Scientist: What surface of the target does the binder cover?

Colleague: A mostly helical patch with adjoining loops, where arginines lie beside hydrophobic side chains. The target is an HTH merR-type domain-containing protein from Actinomycetes, possibly just one domain of it. All structures and binding outcomes here are computed, not measured.

Scientist: The target sequence is: MRPEKKGDPVTSSHVPLRSQRGVYGISVTSELTGIGPQTLRLYERRGLITPTRTGGGTRRYSEDDVARLQKITELVAAGVNLIGIGQILQLEAENAVLAARNAELEQLVRSGVPDRA

The starting design, a 69-residue minibinder, is: SSALWRRKNFRSPDEAISFFLDHIAGDDDGDGSEPIEDAFLDYLMRNFDGTALPIFFEALRRKEEEAAE

Here is the predicted structure of the unmutated complex.
Amino acid sequence: MRPEKKGDPVTSSHVPLRSQRGVYGISVTSELTGIGPQTLRLYERRGLITPTRTGGGTRRYSEDDVARLQKITELVAAGVNLIGIGQILQLEAENAVLAARNAELEQLVRSGVPDRA
Amino acid sequence: SSALWRRKNFRSPDEAISFFLDHIAGDDDGDGSEPIEDAFLDYLMRNFDGTALPIFFEALRRKEEEAAE
Repeated sequence: MRPEKKGDPVTSSHVPLRSQRGVYGISVTSELTGIGPQTLRLYERRGLITPTRTGGGTRRYSEDDVARLQKITELVAAGVNLIGIGQILQLEAENAVLAARNAELEQLVRSGVPDRA
Repeated sequence: SSALWRRKNFRSPDEAISFFLDHIAGDDDGDGSEPIEDAFLDYLMRNFDGTALPIFFEALRRKEEEAAE
């Protein structure tokens, strides 16, 4: 039984966004980010990133993962400990959601359509 | 290996990291047990501050590069 239909908003989890698809192996990700493979595994164990796995168990990092890793590197260089980095990343994700909703509401106000959320 | 490093008073993050890489670090990837690197990272954060992390990660990366050559 298929859980969702194609095109349904927010409830479909079987077709990830392109930026969420795991495309890079650990070695390529290490080269792209400058983060050593053991450090990438450490970040995963600490819950800072969650790469997908192939059927053979091989890690695959998405574009979103690479961007997140670059942010982690900036925060590490700034002297933030990993617990603080996790909190900052969570707050930034929440801020992005609020900013997107704010932009959507601004469009609705400009068009005269009431907020349907 | 030795749990005594948890009680040792290093004078700086550099000294602690050098000691770890020379005497403690081993190959424990792919094992289900907690890697010793995680325990040492917790030690660094308890005994120094977040500025020790870039030093540790760079040293770990260099050691990985040496092993790959």

How do they meet?

Colleague: Through the binder's second and third helices. The second faces the target's Arg45, Arg46 and Leu42, while the third runs from the target's Leu82 and Val76 across to Gln38. Each design is compared with the template, the best binder so far.

Scientist: What happens with glutamate 37 to leucine in the binder?

Colleague: That design is superior by the score and becomes the template. In the second helix, Glu37 only grazes the target's Gln38 and Leu42, whereas leucine packs against Leu42, plausibly a better match for that greasy neighbour. The binder's Glu34 also gains salt bridges to the target's Arg41 and Arg45, and replaces the binder's Pro35 in packing against Arg45.

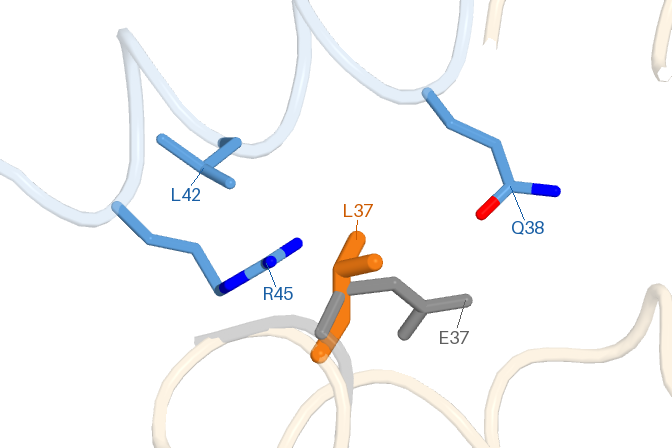
Glutamate 37 to leucine, with the old side chain gray, the new one orange, and target residues Gln38, Leu42 and Arg45 blue. Throughout, dashed lines are the polar contacts of just the one model drawn; the text follows the consensus of the predictions, so the two can differ.

Scientist: And aspartate 42 to methionine?

Colleague: Far inferior by the score. Asp42, in the second helix, forms a salt bridge with the target's Arg46. Neutral methionine cannot supply that pairing, and no reliable binding arrangement is predicted.

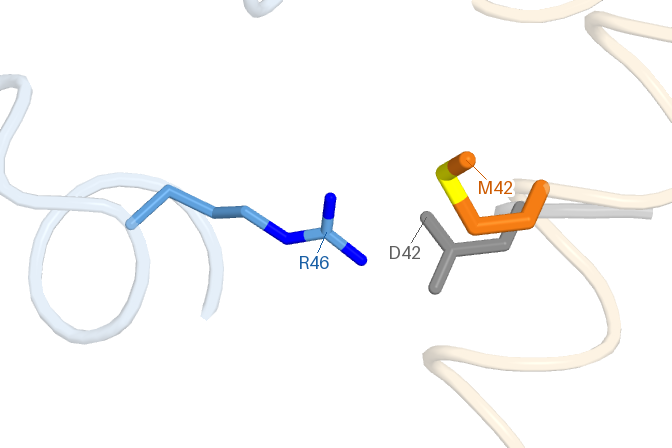
Aspartate 42 to methionine, laid onto the template's pose, beside target Arg46.

Scientist: What about aspartate 42 to lysine?

Colleague: It too is far inferior by the score, with no dependable placement. The acid that pairs with the target's Arg46 is again missing, and a positive charge would now face another.

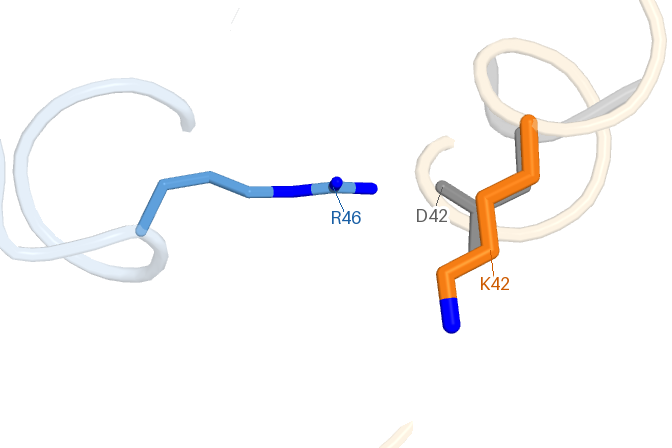
Aspartate 42 to lysine, overlaid on the template's pose, near target Arg46.

Scientist: How does glutamate 64 to aspartate fare?

Colleague: By the score, it is far inferior. From the third helix, Glu64 rests against the target's Gly36 and Gln38 and hydrogen-bonds to the Gln38 backbone. Aspartate keeps the charge but is one carbon shorter, and the pose becomes uncertain, so reach probably matters.

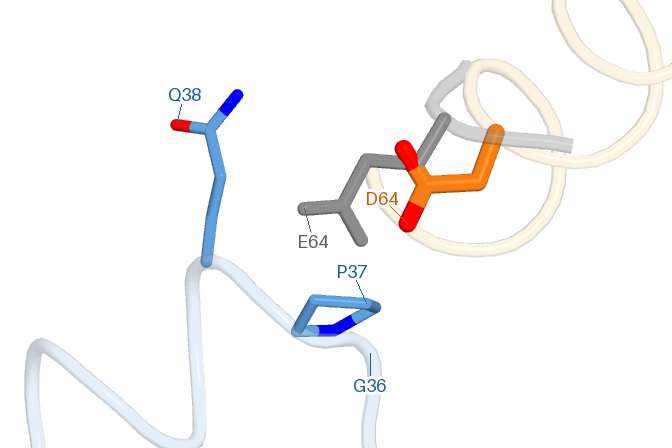
Glutamate 64 to aspartate, laid onto the template's pose, with target Gly36, Pro37 and Gln38.

Scientist: Leucine 53 to tyrosine?

Colleague: The score puts it far below the template, as an inferior design. Leu53, in the third helix, nestles against the target's Asn81 and Leu82. The tyrosine variant has no trustworthy pose, perhaps because a rigid ring and hydroxyl fit poorly there.

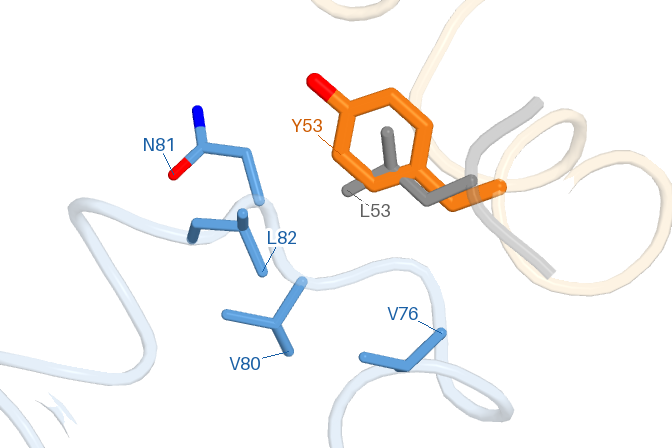
Leucine 53 to tyrosine, with target Val76, Val80, Asn81 and Leu82.

Scientist: What does glycine 50 to alanine do?

Colleague: It makes the design far inferior by the score. Gly50, in the third helix, just brushes the target's Val76 and Gly79, yet alanine leaves the docking unresolved. Such light contacts explain little, though a methyl group may crowd the approach or restrict the backbone.

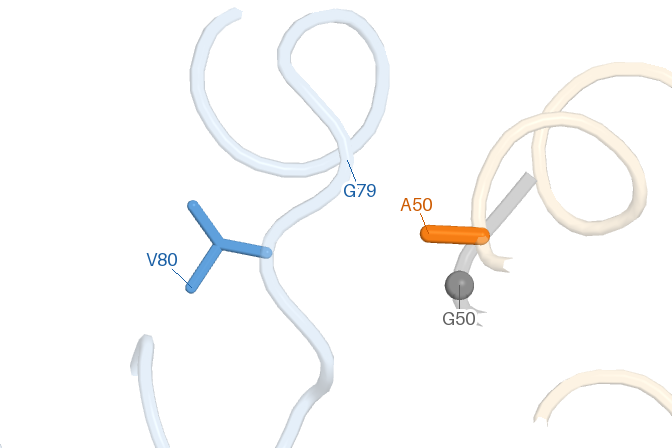
Glycine 50 to alanine, near target Gly79 and Val80.

Scientist: And aspartate 38 to tryptophan?

Colleague: Far inferior to the template by the score. In the second helix, Asp38 makes salt bridges with the target's Arg45 and Arg46, and its backbone hydrogen-bonds to Arg46. Tryptophan yields no credible complex, likely because it lacks the charge, with bulk a possible further burden.

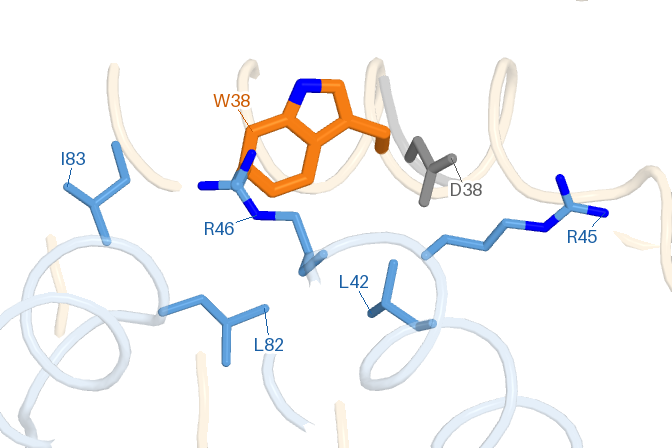
Aspartate 38 to tryptophan, among target Leu42, Arg45, Arg46, Leu82 and Ile83.

Scientist: How about phenylalanine 57 to glutamine?

Colleague: This design is far inferior by the score. Phe57 extends from the third helix onto the target's Thr39, Tyr43 and Val76. Glutamine offers a polar amide in place of that broad nonpolar face, which may be why no convincing pose emerges.

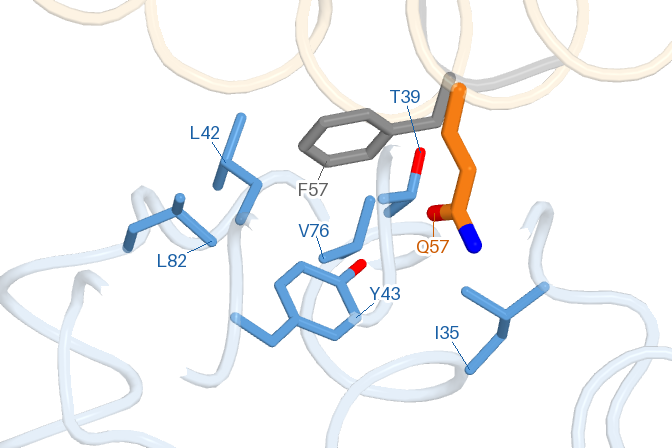
Phenylalanine 57 to glutamine, laid onto the template's pose, with target Ile35, Thr39, Leu42, Tyr43, Val76 and Leu82.

Scientist: Glutamate 34 to aspartate?

Colleague: By the score, the result is far inferior. Glu34, in the second helix, pairs with the target's Arg41 and Arg45 and lies along Arg45. With aspartate the binder's placement is doubtful, suggesting that a shorter acid cannot span the two arginines.

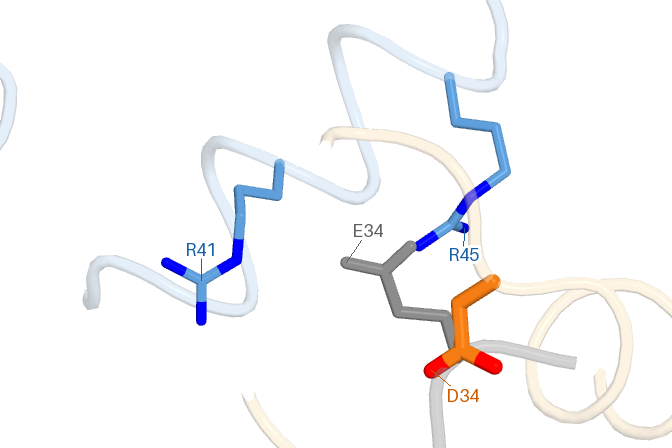
Glutamate 34 to aspartate, beside target Arg41 and Arg45.

Scientist: What comes of phenylalanine 57 to glutamate?

Colleague: It is inferior by the score, and its pose is unreliable. The ring that covers the target's Thr39, Tyr43 and Val76 gives way to a charge, presumably costly to bury. The contacts do not explain why the drop is smaller than with glutamine.

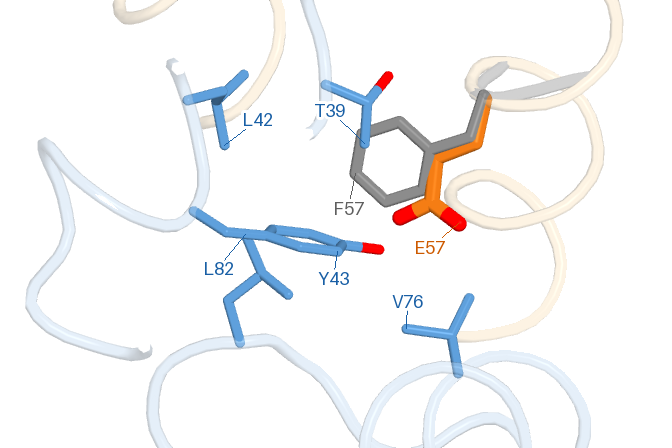
Phenylalanine 57 to glutamate, overlaid on the template's pose, with target Thr39, Leu42, Tyr43, Val76 and Leu82.

Scientist: Suppose aspartate 38 to serine, phenylalanine 57 to tyrosine and leucine 60 to phenylalanine come together?

Colleague: The combination is far inferior by the score, with no settled pose. Serine removes the charge facing the target's Arg45 and Arg46, tyrosine adds a hydroxyl to the ring by the target's Tyr43, and phenylalanine enlarges a third-helix residue resting on the target's Gln38. No single edit can be blamed.

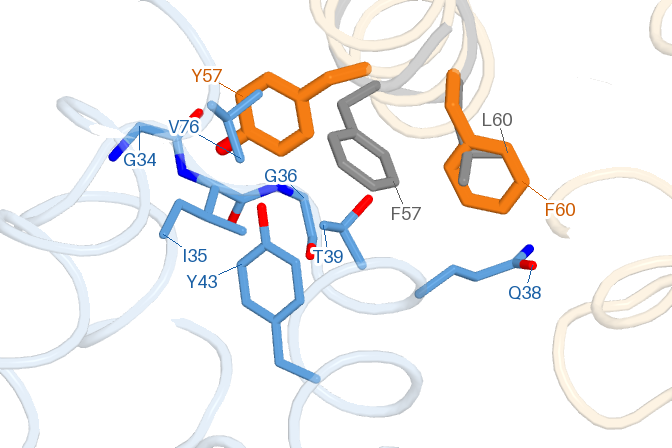
Phenylalanine 57 to tyrosine and leucine 60 to phenylalanine, laid onto the template's pose, with target residues including Gln38, Thr39, Tyr43 and Val76.

Scientist: And aspartate 42 to tyrosine with phenylalanine 57 to serine?

Colleague: That pair is far inferior by the score and cannot be placed with confidence. It removes both an acid paired with the target's Arg46 and the ring against the target's Thr39, Tyr43 and Val76. Either loss could suffice.

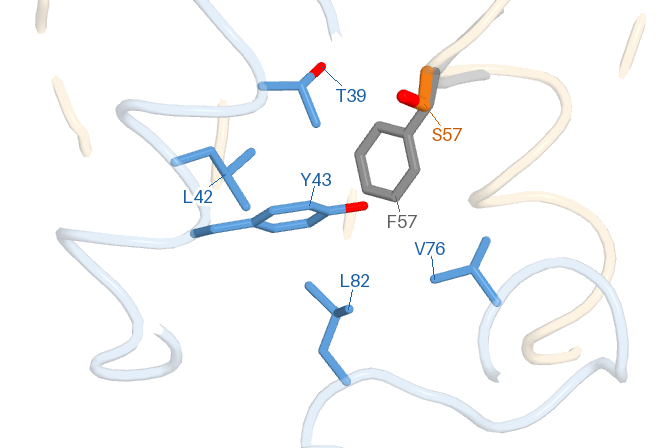
Phenylalanine 57 to serine, overlaid on the template's pose, with target Thr39, Leu42, Tyr43, Val76 and Leu82.

Scientist: What about methionine 45 to glutamine?

Colleague: Superior by the score, so it becomes the template, keeping Leu37. Met45, in the second helix, leans on the target's Asn81, while glutamine hydrogen-bonds to the backbone of the target's Leu82. A similarly sized side chain that can satisfy a backbone polar group seems to suit this spot.

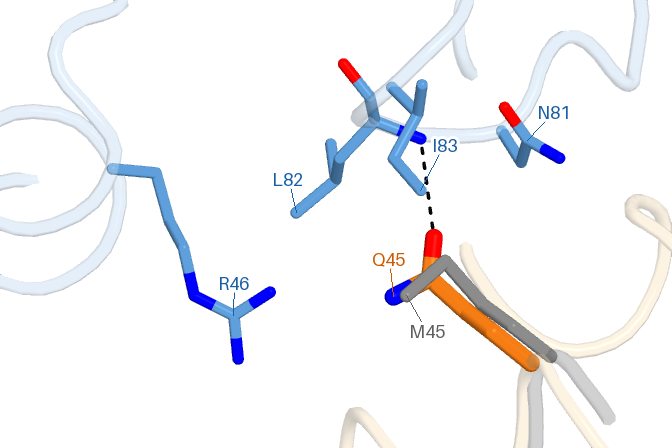
Methionine 45 to glutamine, with target Arg46, Asn81, Leu82 and Ile83.

Scientist: How do aspartate 38 to leucine, leucine 41 to lysine and glutamate 64 to isoleucine fare together?

Colleague: They are far inferior by the score, leaving the complex ill defined. Leucine cannot form a salt bridge with the target's Arg45, lysine puts a charge where the second helix meets the target's Leu42 and Leu82, and isoleucine's side chain cannot hydrogen-bond to the target's Gln38. Their separate costs are unknown.

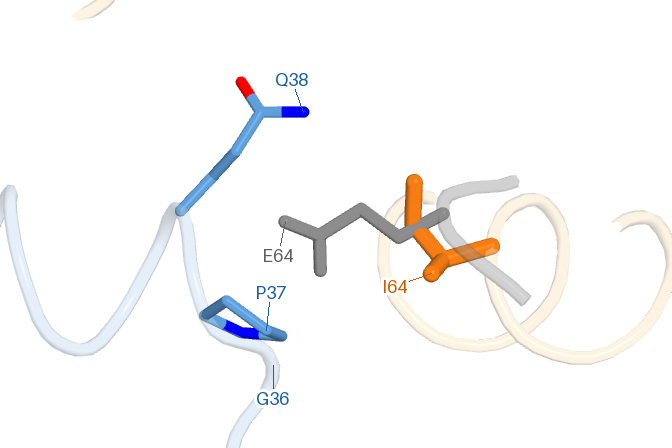
Glutamate 64 to isoleucine, laid onto the template's pose, with target Gly36, Pro37 and Gln38.

Scientist: Aspartate 42 to leucine?

Colleague: By the score it is far inferior, again without a believable pose. Leucine is close to aspartate in shape but cannot pair with the target's Arg46. Every replacement tried here loses the negative charge, which is the likeliest common cause.

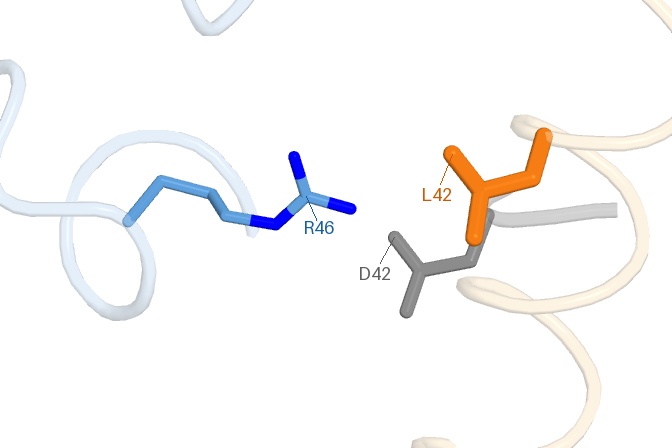
Aspartate 42 to leucine, beside target Arg46.

Scientist: What about glycine 26 to arginine, aspartate 29 to glutamate and proline 35 to arginine?

Colleague: Together they are superior by the score, and all three enter the template. The binder's positions 26 and 29 lie in a loop, and 35 is in the second helix. None touches the target steadily before or after, so contacts cannot explain the gain or assign credit. An effect on the binder's own fold or charge is possible.

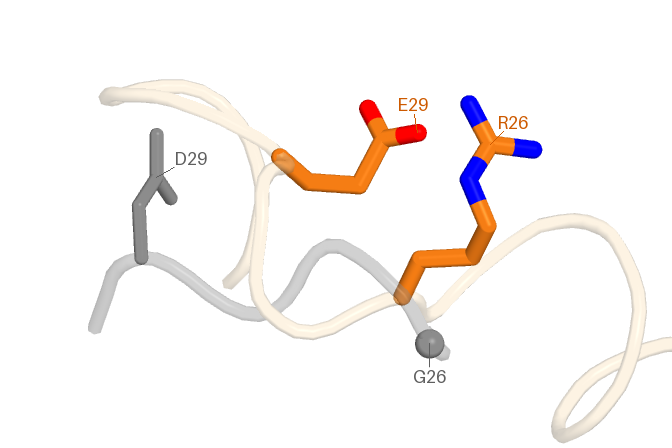
Glycine 26 to arginine and aspartate 29 to glutamate, with no target residue close enough to draw.

Scientist: And proline 54 to alanine?

Colleague: It is about level by the score, so the template stays. Pro54, in the third helix, packs against the target's Val76, whereas alanine only skims Val76 and Ala77. The proline ring appears dispensable.

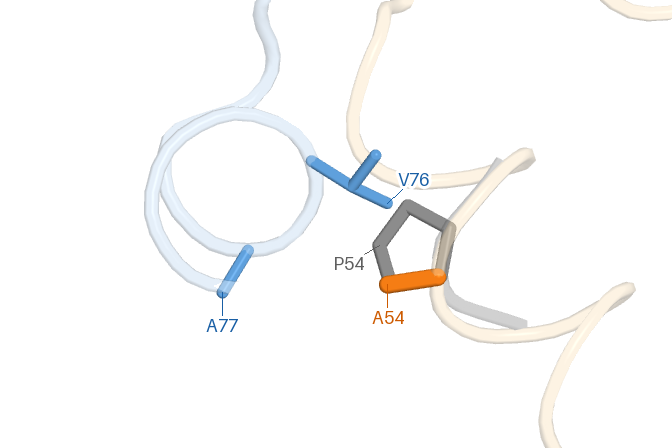
Proline 54 to alanine, near target Val76 and Ala77.

Scientist: What if leucine 41 to valine accompanies proline 54 to alanine?

Colleague: That design is superior by the score and becomes the template. Valine keeps leucine's contact with the target's Leu42, Ala54 now sits against the target's Val76, and the binder's Gln45 adds packing on the target's Asn81. Since alanine alone changes little, valine seems to make the difference, at least in its company. The smaller side chain may let the helices settle closer.

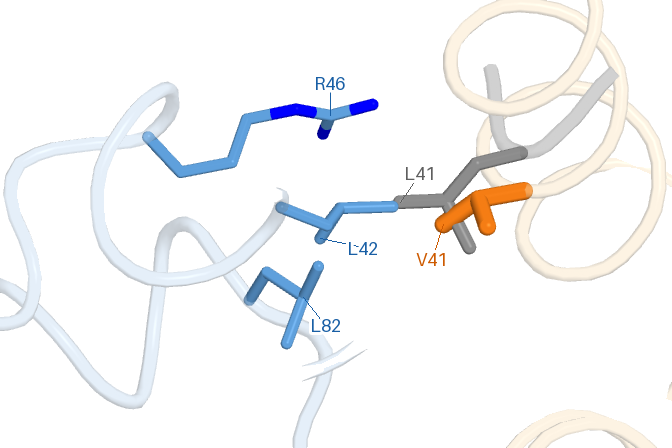
Leucine 41 to valine, with target Leu42, Arg46 and Leu82.

Scientist: How does glutamate 58 to alanine do?

Colleague: It roughly ties by the score and is not carried forward. Neither side chain at this third-helix position keeps contact with the target. The binder's Arg61 gains a hydrogen bond to the backbone of the target's Gly34, without apparent benefit.

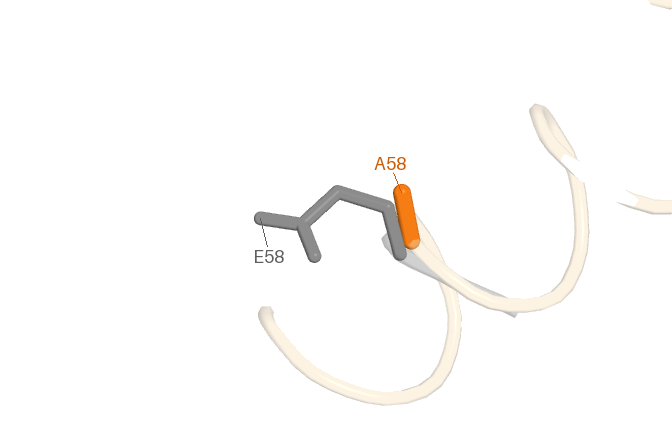
Glutamate 58 to alanine, with no target residue near enough to draw.

Scientist: Which design is best overall?

Colleague: The template carrying Arg26, Glu29, Arg35, Leu37, Val41, Gln45 and Ala54. It is far superior to the start by the score, with a confidently predicted interface. Its sequence is: SSALWRRKNFRSPDEAISFFLDHIARDDEGDGSERILDAFVDYLQRNFDGTALAIFFEALRRKEEEAAE

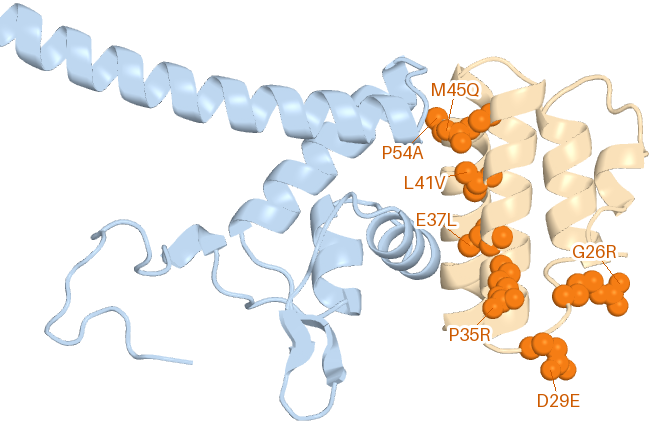
The final complex, with the target pale blue, the binder pale orange, and side chains that differ from the start as orange spheres.

Scientist: So what does this target want from a binder?

Colleague: The predictions favor an acidic second helix facing the target's arginines: Glu34 for Arg41 and Arg45, Asp38 for Arg45 and Arg46, and Asp42 for Arg46. Between these acids, they favor aliphatic Leu37 and Val41 against the target's Leu42, followed by Gln45 bonding to the target's Leu82 backbone.

On the third helix, they favor Gly50, Leu53 against the target's Leu82, a small residue at 54 by the target's Val76, and Phe57 over the target's Thr39, Tyr43 and Val76. The binder's Leu60, Arg61 and Glu64 cover the target's stretch from Gly34 to Gln38, with Glu64 supplying hydrogen bonds.

For predicted binding, the edits to avoid are removing the acids at binder positions 38 and 42, shortening the glutamates at 34 and 64, enlarging 50 or 53, and trading the ring at 57 for a polar side chain.